The surface covered by this antibody Fv lay on a DUF2867 domain-containing protein from Marinomonas. It took in a short stretch of helix, several neighboring strands and the surrounding loops, mixing nonpolar side chains with charged ones.

Target sequence: MLDVPNAAAINRLMANAYFTDCFTHRTLNKGQSAMQVWLDMANNTPKWVDCIMWIRNRVVALFGLKKLSLIGDVIPAKQACDYLVGDQVGIFKVLFSRDQEVILEGRDKHLDVKLSLFLEPEGHVLKLYVTTVVHVKNRFGKVYMFFVVPIHKKVVPASLARLELVK

Starting Fv: VH: QVQLVQSGAEVKKPGASVKVSCKGSGYTDEYLLIHWVRQAPGQRLEWIGEILLKNRGTKYNQKFKGRVTLTVDISASTAYMELSSLRSEDTAVYYCARSNFASHIGFEIWGQGTLVTVSS VL: DVVMTQSPLSLPVTPGEPASISCRSSQSLAGSYGSYYLNWYLQKPGQSPQLLIYGLSKRASGVPDRFSGSGSGTDFTLKISRVEAEDVGVYYCMQDYYYPFTFGQGTKVEIK

This is the structural model for those sequences.
Amino acid sequence: MLDVPNAAAINRLMANAYFTDCFTHRTLNKGQSAMQVWLDMANNTPKWVDCIMWIRNRVVALFGLKKLSLIGDVIPAKQACDYLVGDQVGIFKVLFSRDQEVILEGRDKHLDVKLSLFLEPEGHVLKLYVTTVVHVKNRFGKVYMFFVVPIHKKVVPASLARLELVK
Amino acid sequence: QVQLVQSGAEVKKPGASVKVSCKGSGYTDEYLLIHWVRQAPGQRLEWIGEILLKNRGTKYNQKFKGRVTLTVDISASTAYMELSSLRSEDTAVYYCARSNFASHIGFEIWGQGTLVTVSS
Amino acid sequence: DVVMTQSPLSLPVTPGEPASISCRSSQSLAGSYGSYYLNWYLQKPGQSPQLLIYGLSKRASGVPDRFSGSGSGTDFTLKISRVEAEDVGVYYCMQDYYYPFTFGQGTKVEIK
Repeated sequence: MLDVPNAAAINRLMANAYFTDCFTHRTLNKGQSAMQVWLDMANNTPKWVDCIMWIRNRVVALFGLKKLSLIGDVIPAKQACDYLVGDQVGIFKVLFSRDQEVILEGRDKHLDVKLSLFLEPEGHVLKLYVTTVVHVKNRFGKVYMFFVVPIHKKVVPASLARLELVK
Repeated sequence: QVQLVQSGAEVKKPGASVKVSCKGSGYTDEYLLIHWVRQAPGQRLEWIGEILLKNRGTKYNQKFKGRVTLTVDISASTAYMELSSLRSEDTAVYYCARSNFASHIGFEIWGQGTLVTVSS
Repeated sequence: DVVMTQSPLSLPVTPGEPASISCRSSQSLAGSYGSYYLNWYLQKPGQSPQLLIYGLSKRASGVPDRFSGSGSGTDFTLKISRVEAEDVGVYYCMQDYYYPFTFGQGTKVEIK
């Protein structure tokens, strides 16, 4: 599962991570940048994922945790090429942005989550690597991750599959 | 003005260890990388490894076979390179250099170098 | 490891004249999206290396426009359009695409 290419910048961020995983997906190569692929995923999130995130957000509000929002809930006017390091995309900030790889960071007092989307063109096919790296800051973060990991392992492949619906 | 200031020259015997320091400013930017590069007399530059300030994550040149350890003390704004089991061929000037994870600009800022001499 | 090979290793020059340094890598340094992971450093006598060119052709801050980088695939060139006395030193190419990062042997540029 951790078959992350050596060229991916996310490899520099994995030391002392509490949780890492990597999902791969193949889609049509249309010359798209990593940020564009991310926006396409966010704008085509499955409805059952939206439901799970709504439920999660109500639960974490009871415990004073930061709400998560899907990037698709924020439909900015910006095109993919206009995003700069430090820009906000939903609850994430752009940490690293190149045509081949984008890394987003979400932080709160319990967790530091990094999401990497890395592209590997193979002729007419574009191979995608979605890598998640989580550092926990305290025991509450560890307990939270215990419950979230199984959901995460279903959400990412489902979101990747929705890319096949993009015109 | 950003500078990297390294510790002074050292003379060591084979089998000993050396720890070179690299004091800088701006170590509050968690996504800085500190690289270590050496240059033996009359030889090319040789990359030793890097450390990311955010999580102390390291990458090492396998040539050093686990003899090198990179660390950082954020509160002192100082990075360290420790090289153990010294050999005479480790005689070189050791440089620290920095880059930013988010930018695609090589090693923009270099320390002044630290001569480490290994002789019996 | 990616081997970086420079030529010439010694380059005597006359001030005011152009100079050209070649660098060859054992593997392509091209990223999938047209980026190149090839940098040039100058080490003046008695000094630390200083960055001249990054990403194949981009000049670092404060570097005069007489320095230019070019190339493709595995073959790269640094050009100095009009050499000045202050340009003497050893020039290194360096790749930062594959770990470990590697440097060329250096090209010593000196005044005739």

All structures and binding effects described here were computed, and it would take experiments to confirm them. Binder residues are marked heavy or light, and residues without a chain label belong to the target. Numbering runs sequentially along each chain. Each mutant was compared with its parent, the best design up to that point.

The first mutant carried heavy E50S, in CDR-H2, where the glutamate had formed a salt bridge with R12 on the target's helix. With this swap in place, the target was predicted to be engaged far worse than by the parent, and no reliable binding pose emerged. Serine is short and uncharged, so it probably left the arginine without an important partner. The glutamate stayed.

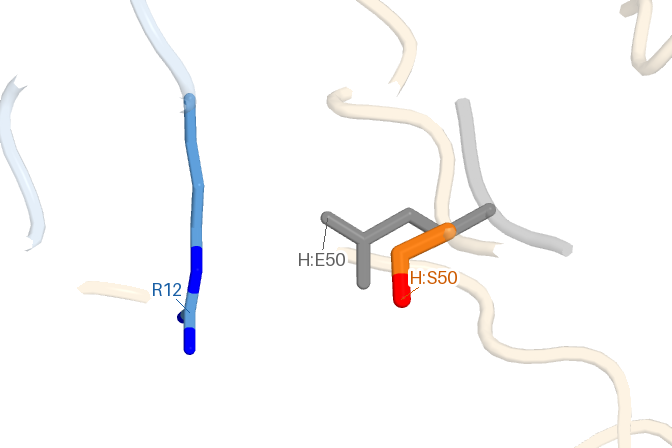
Heavy E50S is shown beside target R12, with the old side chain in gray, the new one in orange and the target in blue. These views use one predicted model apiece and draw its polar contacts as dashes; only those that persist from model to model count as bonds in the text.

Light S32A, in CDR-L1, replaced a serine that hydrogen-bonded to Q100 and rested against P121. The swap was computed to be favorable for binding, and this mutant became the parent. Alanine kept the P121 contact without the hydrogen bond, while heavy L52 lost its contact with L13. These losses do not explain the gain, though a hydroxyl can cost more to strip of water than its hydrogen bond repays.

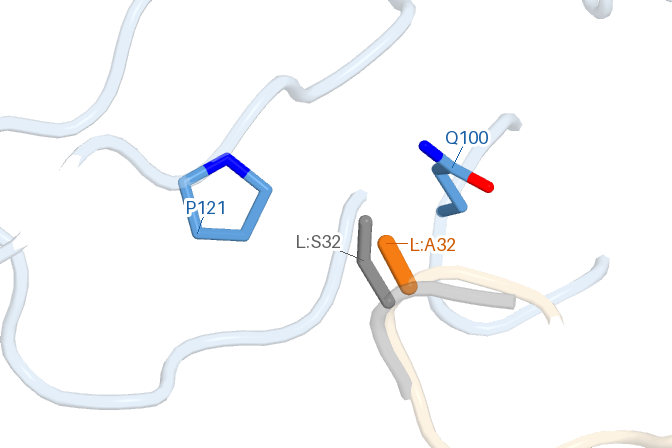
Light S32A is shown with target Q100 and P121.

Heavy F101Y added a hydroxyl to a CDR-H3 ring that sat between A9, R12 and L13 of the helix and L95, F96 and I103 of the strands. The result was a large loss in predicted affinity, and the Fv could not be placed with confidence. The mostly nonpolar pocket probably offered neither room nor a partner for a hydroxyl at the ring's tip. The parent was kept.

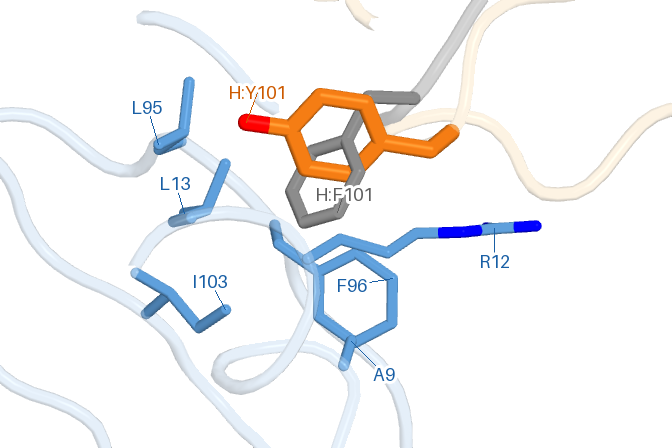
Heavy F101Y, laid onto the parent's pose, is shown among target A9, R12, L13, L95, F96 and I103.

Light A32Q put a longer, polar side chain where alanine touched P121. Judged against the parent, it conferred diminished binding in the prediction. Glutamine still met P121 and added a hydrogen bond to N29, which may have been too little return for immobilizing and desolvating a flexible amide. Alanine stayed, having outranked two residues that each made a hydrogen bond.

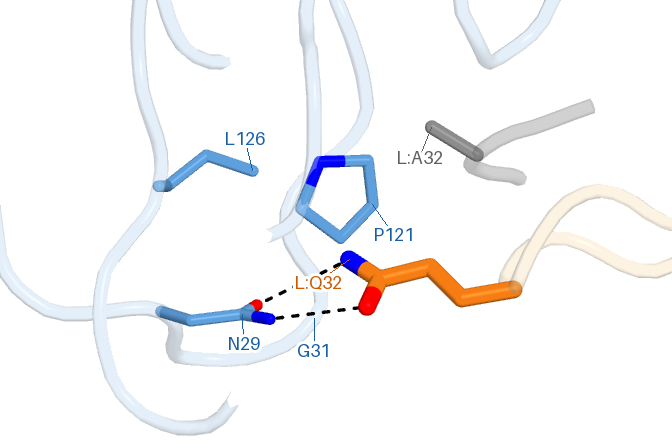
Light A32Q is shown near target N29, G31, P121 and L126, with the parent laid onto the mutant's pose.

The next mutant combined heavy G57H and heavy F101M. The CDR-H2 glycine had only grazed A15, while the phenylalanine filled the pocket between helix and strands. With both swaps in place, modelled engagement of the target was far poorer, and neither was kept. No dependable pose was found. Flexible methionine may have been a poor substitute for a flat ring, or histidine may have strained a loop suited to glycine; the two effects could not be separated.

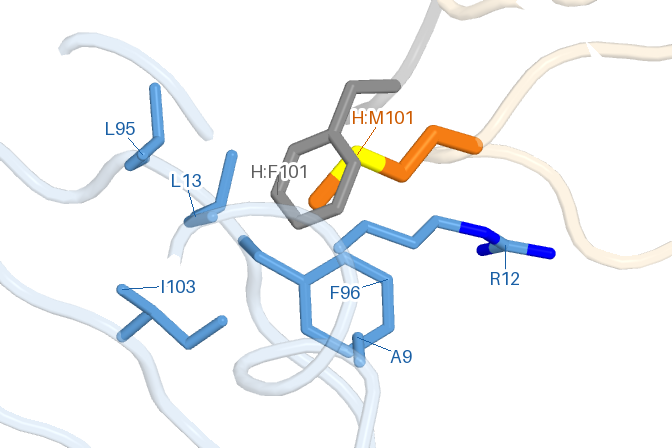
Heavy F101M is shown with target A9, R12, L13, L95, F96 and I103.

Light Y33R replaced a CDR-L1 tyrosine that hydrogen-bonded to the backbone of Q32 and lay against D99, Q100, L119 and P121. The swap was predicted to be strongly unfavorable for binding and was dropped. The binding geometry became uncertain. Although the acidic D99 was close, a positive charge apparently could not make up for the tyrosine's broad ring and backbone hydrogen bond.

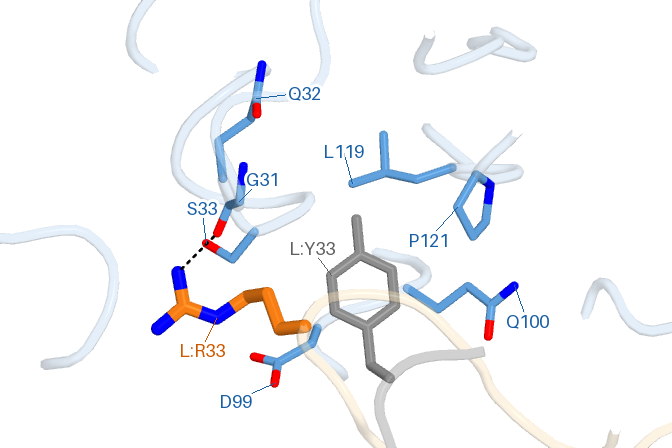
Light Y33R is shown with target residues including Q32, D99, Q100, L119 and P121.

Heavy Y31T, in CDR-H1, removed a tyrosine that contacted L13, L95 and K114 and hydrogen-bonded to E105. Predicted affinity fell steeply, with no trustworthy pose to inspect. Threonine also has a hydroxyl, but holds it close to the backbone, probably too far away to reach E105 and with too little bulk to cover the leucines. The tyrosine remained.

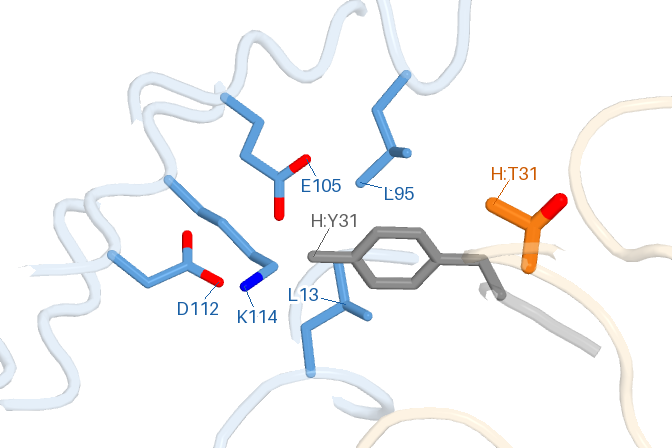
Heavy Y31T is shown with target L13, L95, E105, D112 and K114.

Heavy A102M and light Y33F came together. The CDR-H3 alanine had made only glancing contact with V85, L95 and F96, while the tyrosine held the Q32 backbone and covered D99, Q100, L119 and P121. Judged against the parent, the pair conferred greatly diminished computed binding and was set aside. The complex could not be modelled reliably. Phenylalanine cannot make the tyrosine's hydrogen bond, and methionine may have crowded the strand, so either or both could have been responsible.

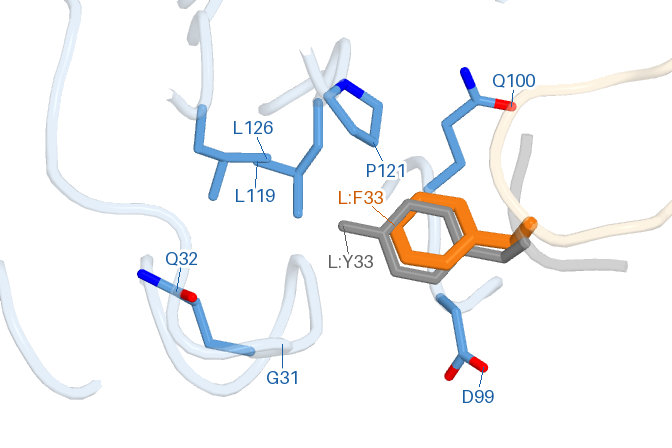
Light Y33F is shown with target residues including G31, Q32, D99, Q100, L119 and P121.

Another pair joined heavy A102S, at that same alanine near V85, L95 and F96, with light S35A, at a CDR-L1 serine that had no lasting contact with the target. With these swaps in place, the target was predicted to be engaged better, and both passed into the new parent. Heavy S102 rested on V85 and hydrogen-bonded to the backbone of L95, while its own backbone bonded to R98. Light A35 still made no consistent contact. A small polar residue satisfying the target's backbone is a plausible explanation, but an indirect effect of the light-chain swap could not be excluded.

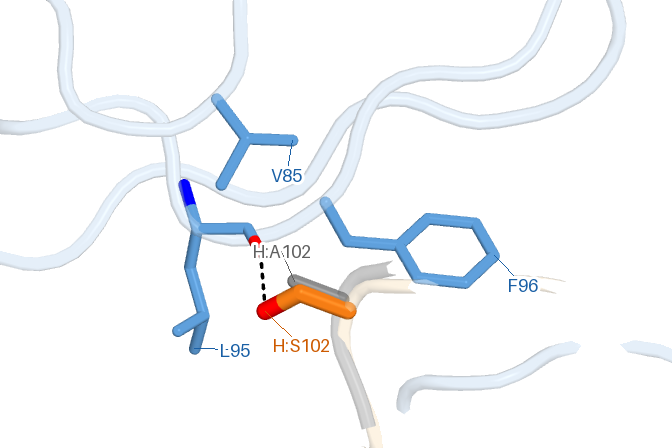
Heavy A102S is shown with target V85, L95 and F96.

Heavy F101L and heavy S103G changed two CDR-H3 residues, the phenylalanine in the pocket and a serine that just brushed R98. Together they were computed to be highly unfavorable for binding, and the parent stood. No convincing pose emerged. Leucine is nonpolar but lacks the ring's shape, and glycine may have loosened the loop, so the loss could not be assigned to one swap.

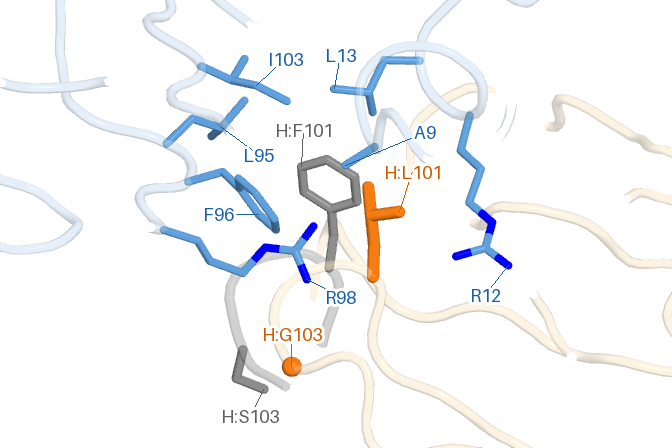
Heavy F101L and heavy S103G are shown with target A9, R12, L13, L95, F96, R98 and I103.

Heavy Y31G deleted the side chain that lay across L13, L95, E105 and K114 and hydrogen-bonded to E105. This mutant showed a large predicted affinity loss and was discarded. Its position on the target was unresolved. As with threonine, the likely cause was the absence of a residue long enough to span helix and strands, perhaps compounded by glycine's flexibility.

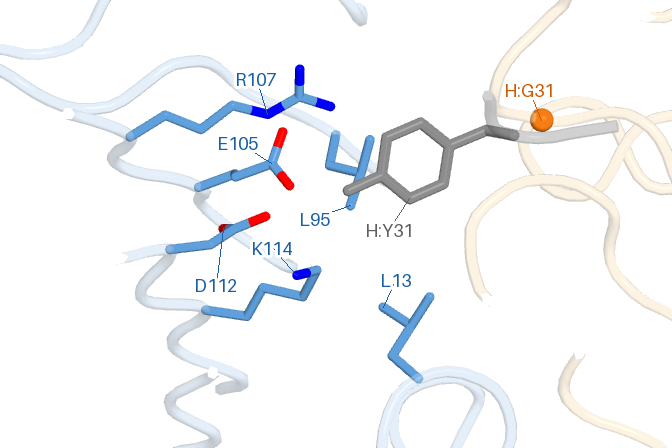
Heavy Y31G is shown with target L13, L95, E105, R107, D112 and K114.

Heavy K54Y, in CDR-H2, replaced a lysine that formed salt bridges with E105 and D112 while sitting close to the positive R107 and K114. Judged against the parent, the swap conferred improved binding in the prediction and was carried forward. Tyrosine hydrogen-bonded to D112 and K114 and leaned against K114 and H135. Nearby, heavy Y31 gained a hydrogen bond to K114, and heavy N55 gained bonds to the backbone of R12 and A15. The backbone bond from heavy S102 to R98 was lost, as was a contact between light Y97 and A7. A neutral, polar ring probably suited this patch of mixed charge because it could engage both signs without being repelled.

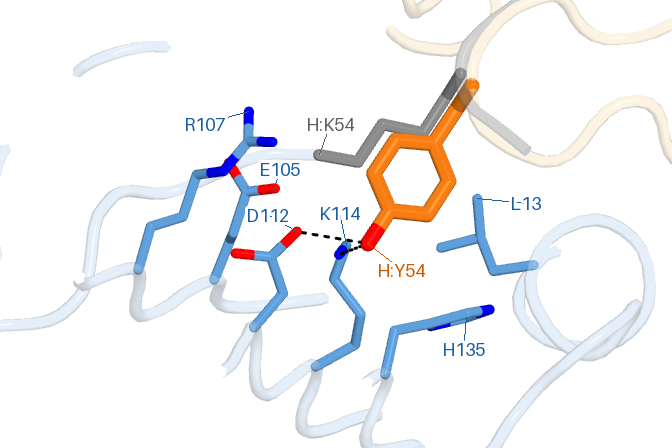
Heavy K54Y is shown with target L13, E105, R107, D112, K114 and H135.

Heavy F101H put a smaller, polar ring where phenylalanine touched A9, R12, L13, L95, F96 and I103. With histidine in place, modelled engagement was worse than the parent's, so phenylalanine stayed. Histidine kept the three helix contacts and hydrogen-bonded to R12 and the backbone of A9, but lost L95, F96 and I103. Its flat shape may explain why the setback was milder than for the other mutants at this position, yet the new bonds apparently did not replace nonpolar contact with the strands.

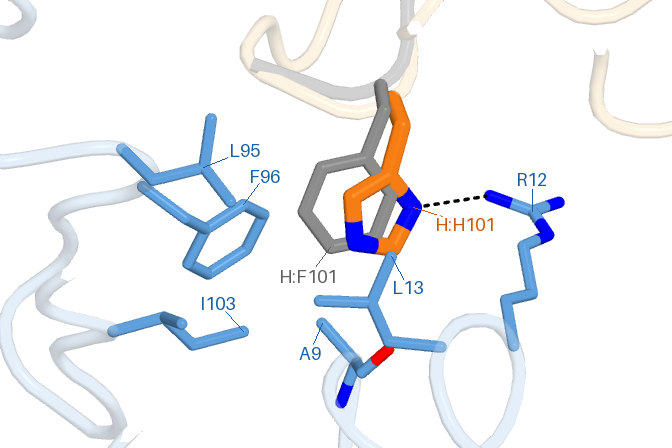
Heavy F101H is shown with target A9, R12, L13, L95, F96 and I103.

Heavy N55Y replaced a CDR-H2 asparagine that hydrogen-bonded to the backbone of R12, L13 and A15, touched A15, and bonded to N16 through its own backbone. The swap was predicted to be very unfavorable for binding and was not kept. No pose could be assigned with confidence. The compact amide appeared to cap the end of the target's helix, an arrangement that a bulky ring was unlikely to reproduce.

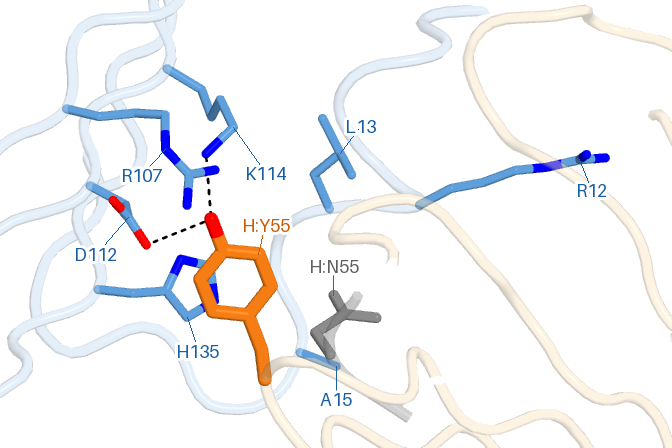
Heavy N55Y is shown with target residues including R12, L13 and A15.

The best design overall carried heavy K54Y, heavy A102S, light S32A and light S35A. Its predicted binding was far better than that of the starting Fv, and its interface was modelled with confidence.

Final Fv: VH: QVQLVQSGAEVKKPGASVKVSCKGSGYTDEYLLIHWVRQAPGQRLEWIGEILLYNRGTKYNQKFKGRVTLTVDISASTAYMELSSLRSEDTAVYYCARSNFSSHIGFEIWGQGTLVTVSS VL: DVVMTQSPLSLPVTPGEPASISCRSSQSLAGAYGAYYLNWYLQKPGQSPQLLIYGLSKRASGVPDRFSGSGSGTDFTLKISRVEAEDVGVYYCMQDYYYPFTFGQGTKVEIK

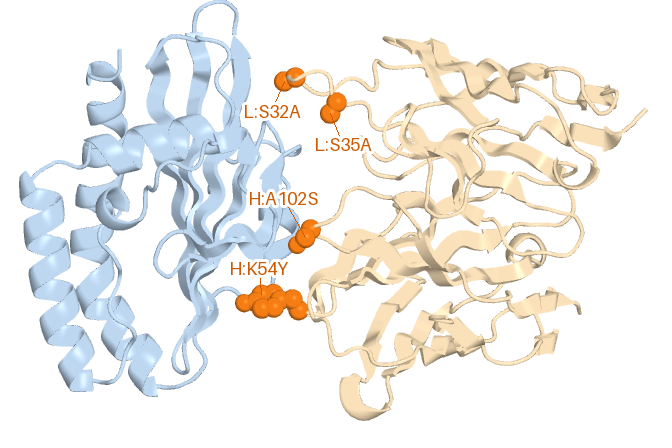
The whole final complex is shown with the target in pale blue, the binder in pale orange and the side chains that differ from the start as orange spheres.

Against this target, the predictions favored a binder that gripped the helix and the strands together. They preferred phenylalanine at heavy 101 for the mostly nonpolar pocket, and tyrosine at heavy 31 to reach from L13 to E105 and K114. Along the helix, they favored glutamate at heavy 50 to pair with R12, and asparagine at heavy 55 to bond with the backbone. The mixed charges around D112 and K114 were better met by tyrosine than by lysine at heavy 54. On the light chain, tyrosine at 33 covered the patch from Q32 to P121, with a small alanine beside it at 32. Serine at heavy 102 was favored too, though it was tested only together with alanine at light 35.

The predictions argued against shrinking heavy Y31, putting arginine at light 33, removing the charge of heavy E50, placing a bulky ring at heavy 55 or making heavy F101 more polar. Added hydrogen bonds alone were a poor guide: at both light 32 and heavy 101, the nonpolar side chain gave the better predicted binding.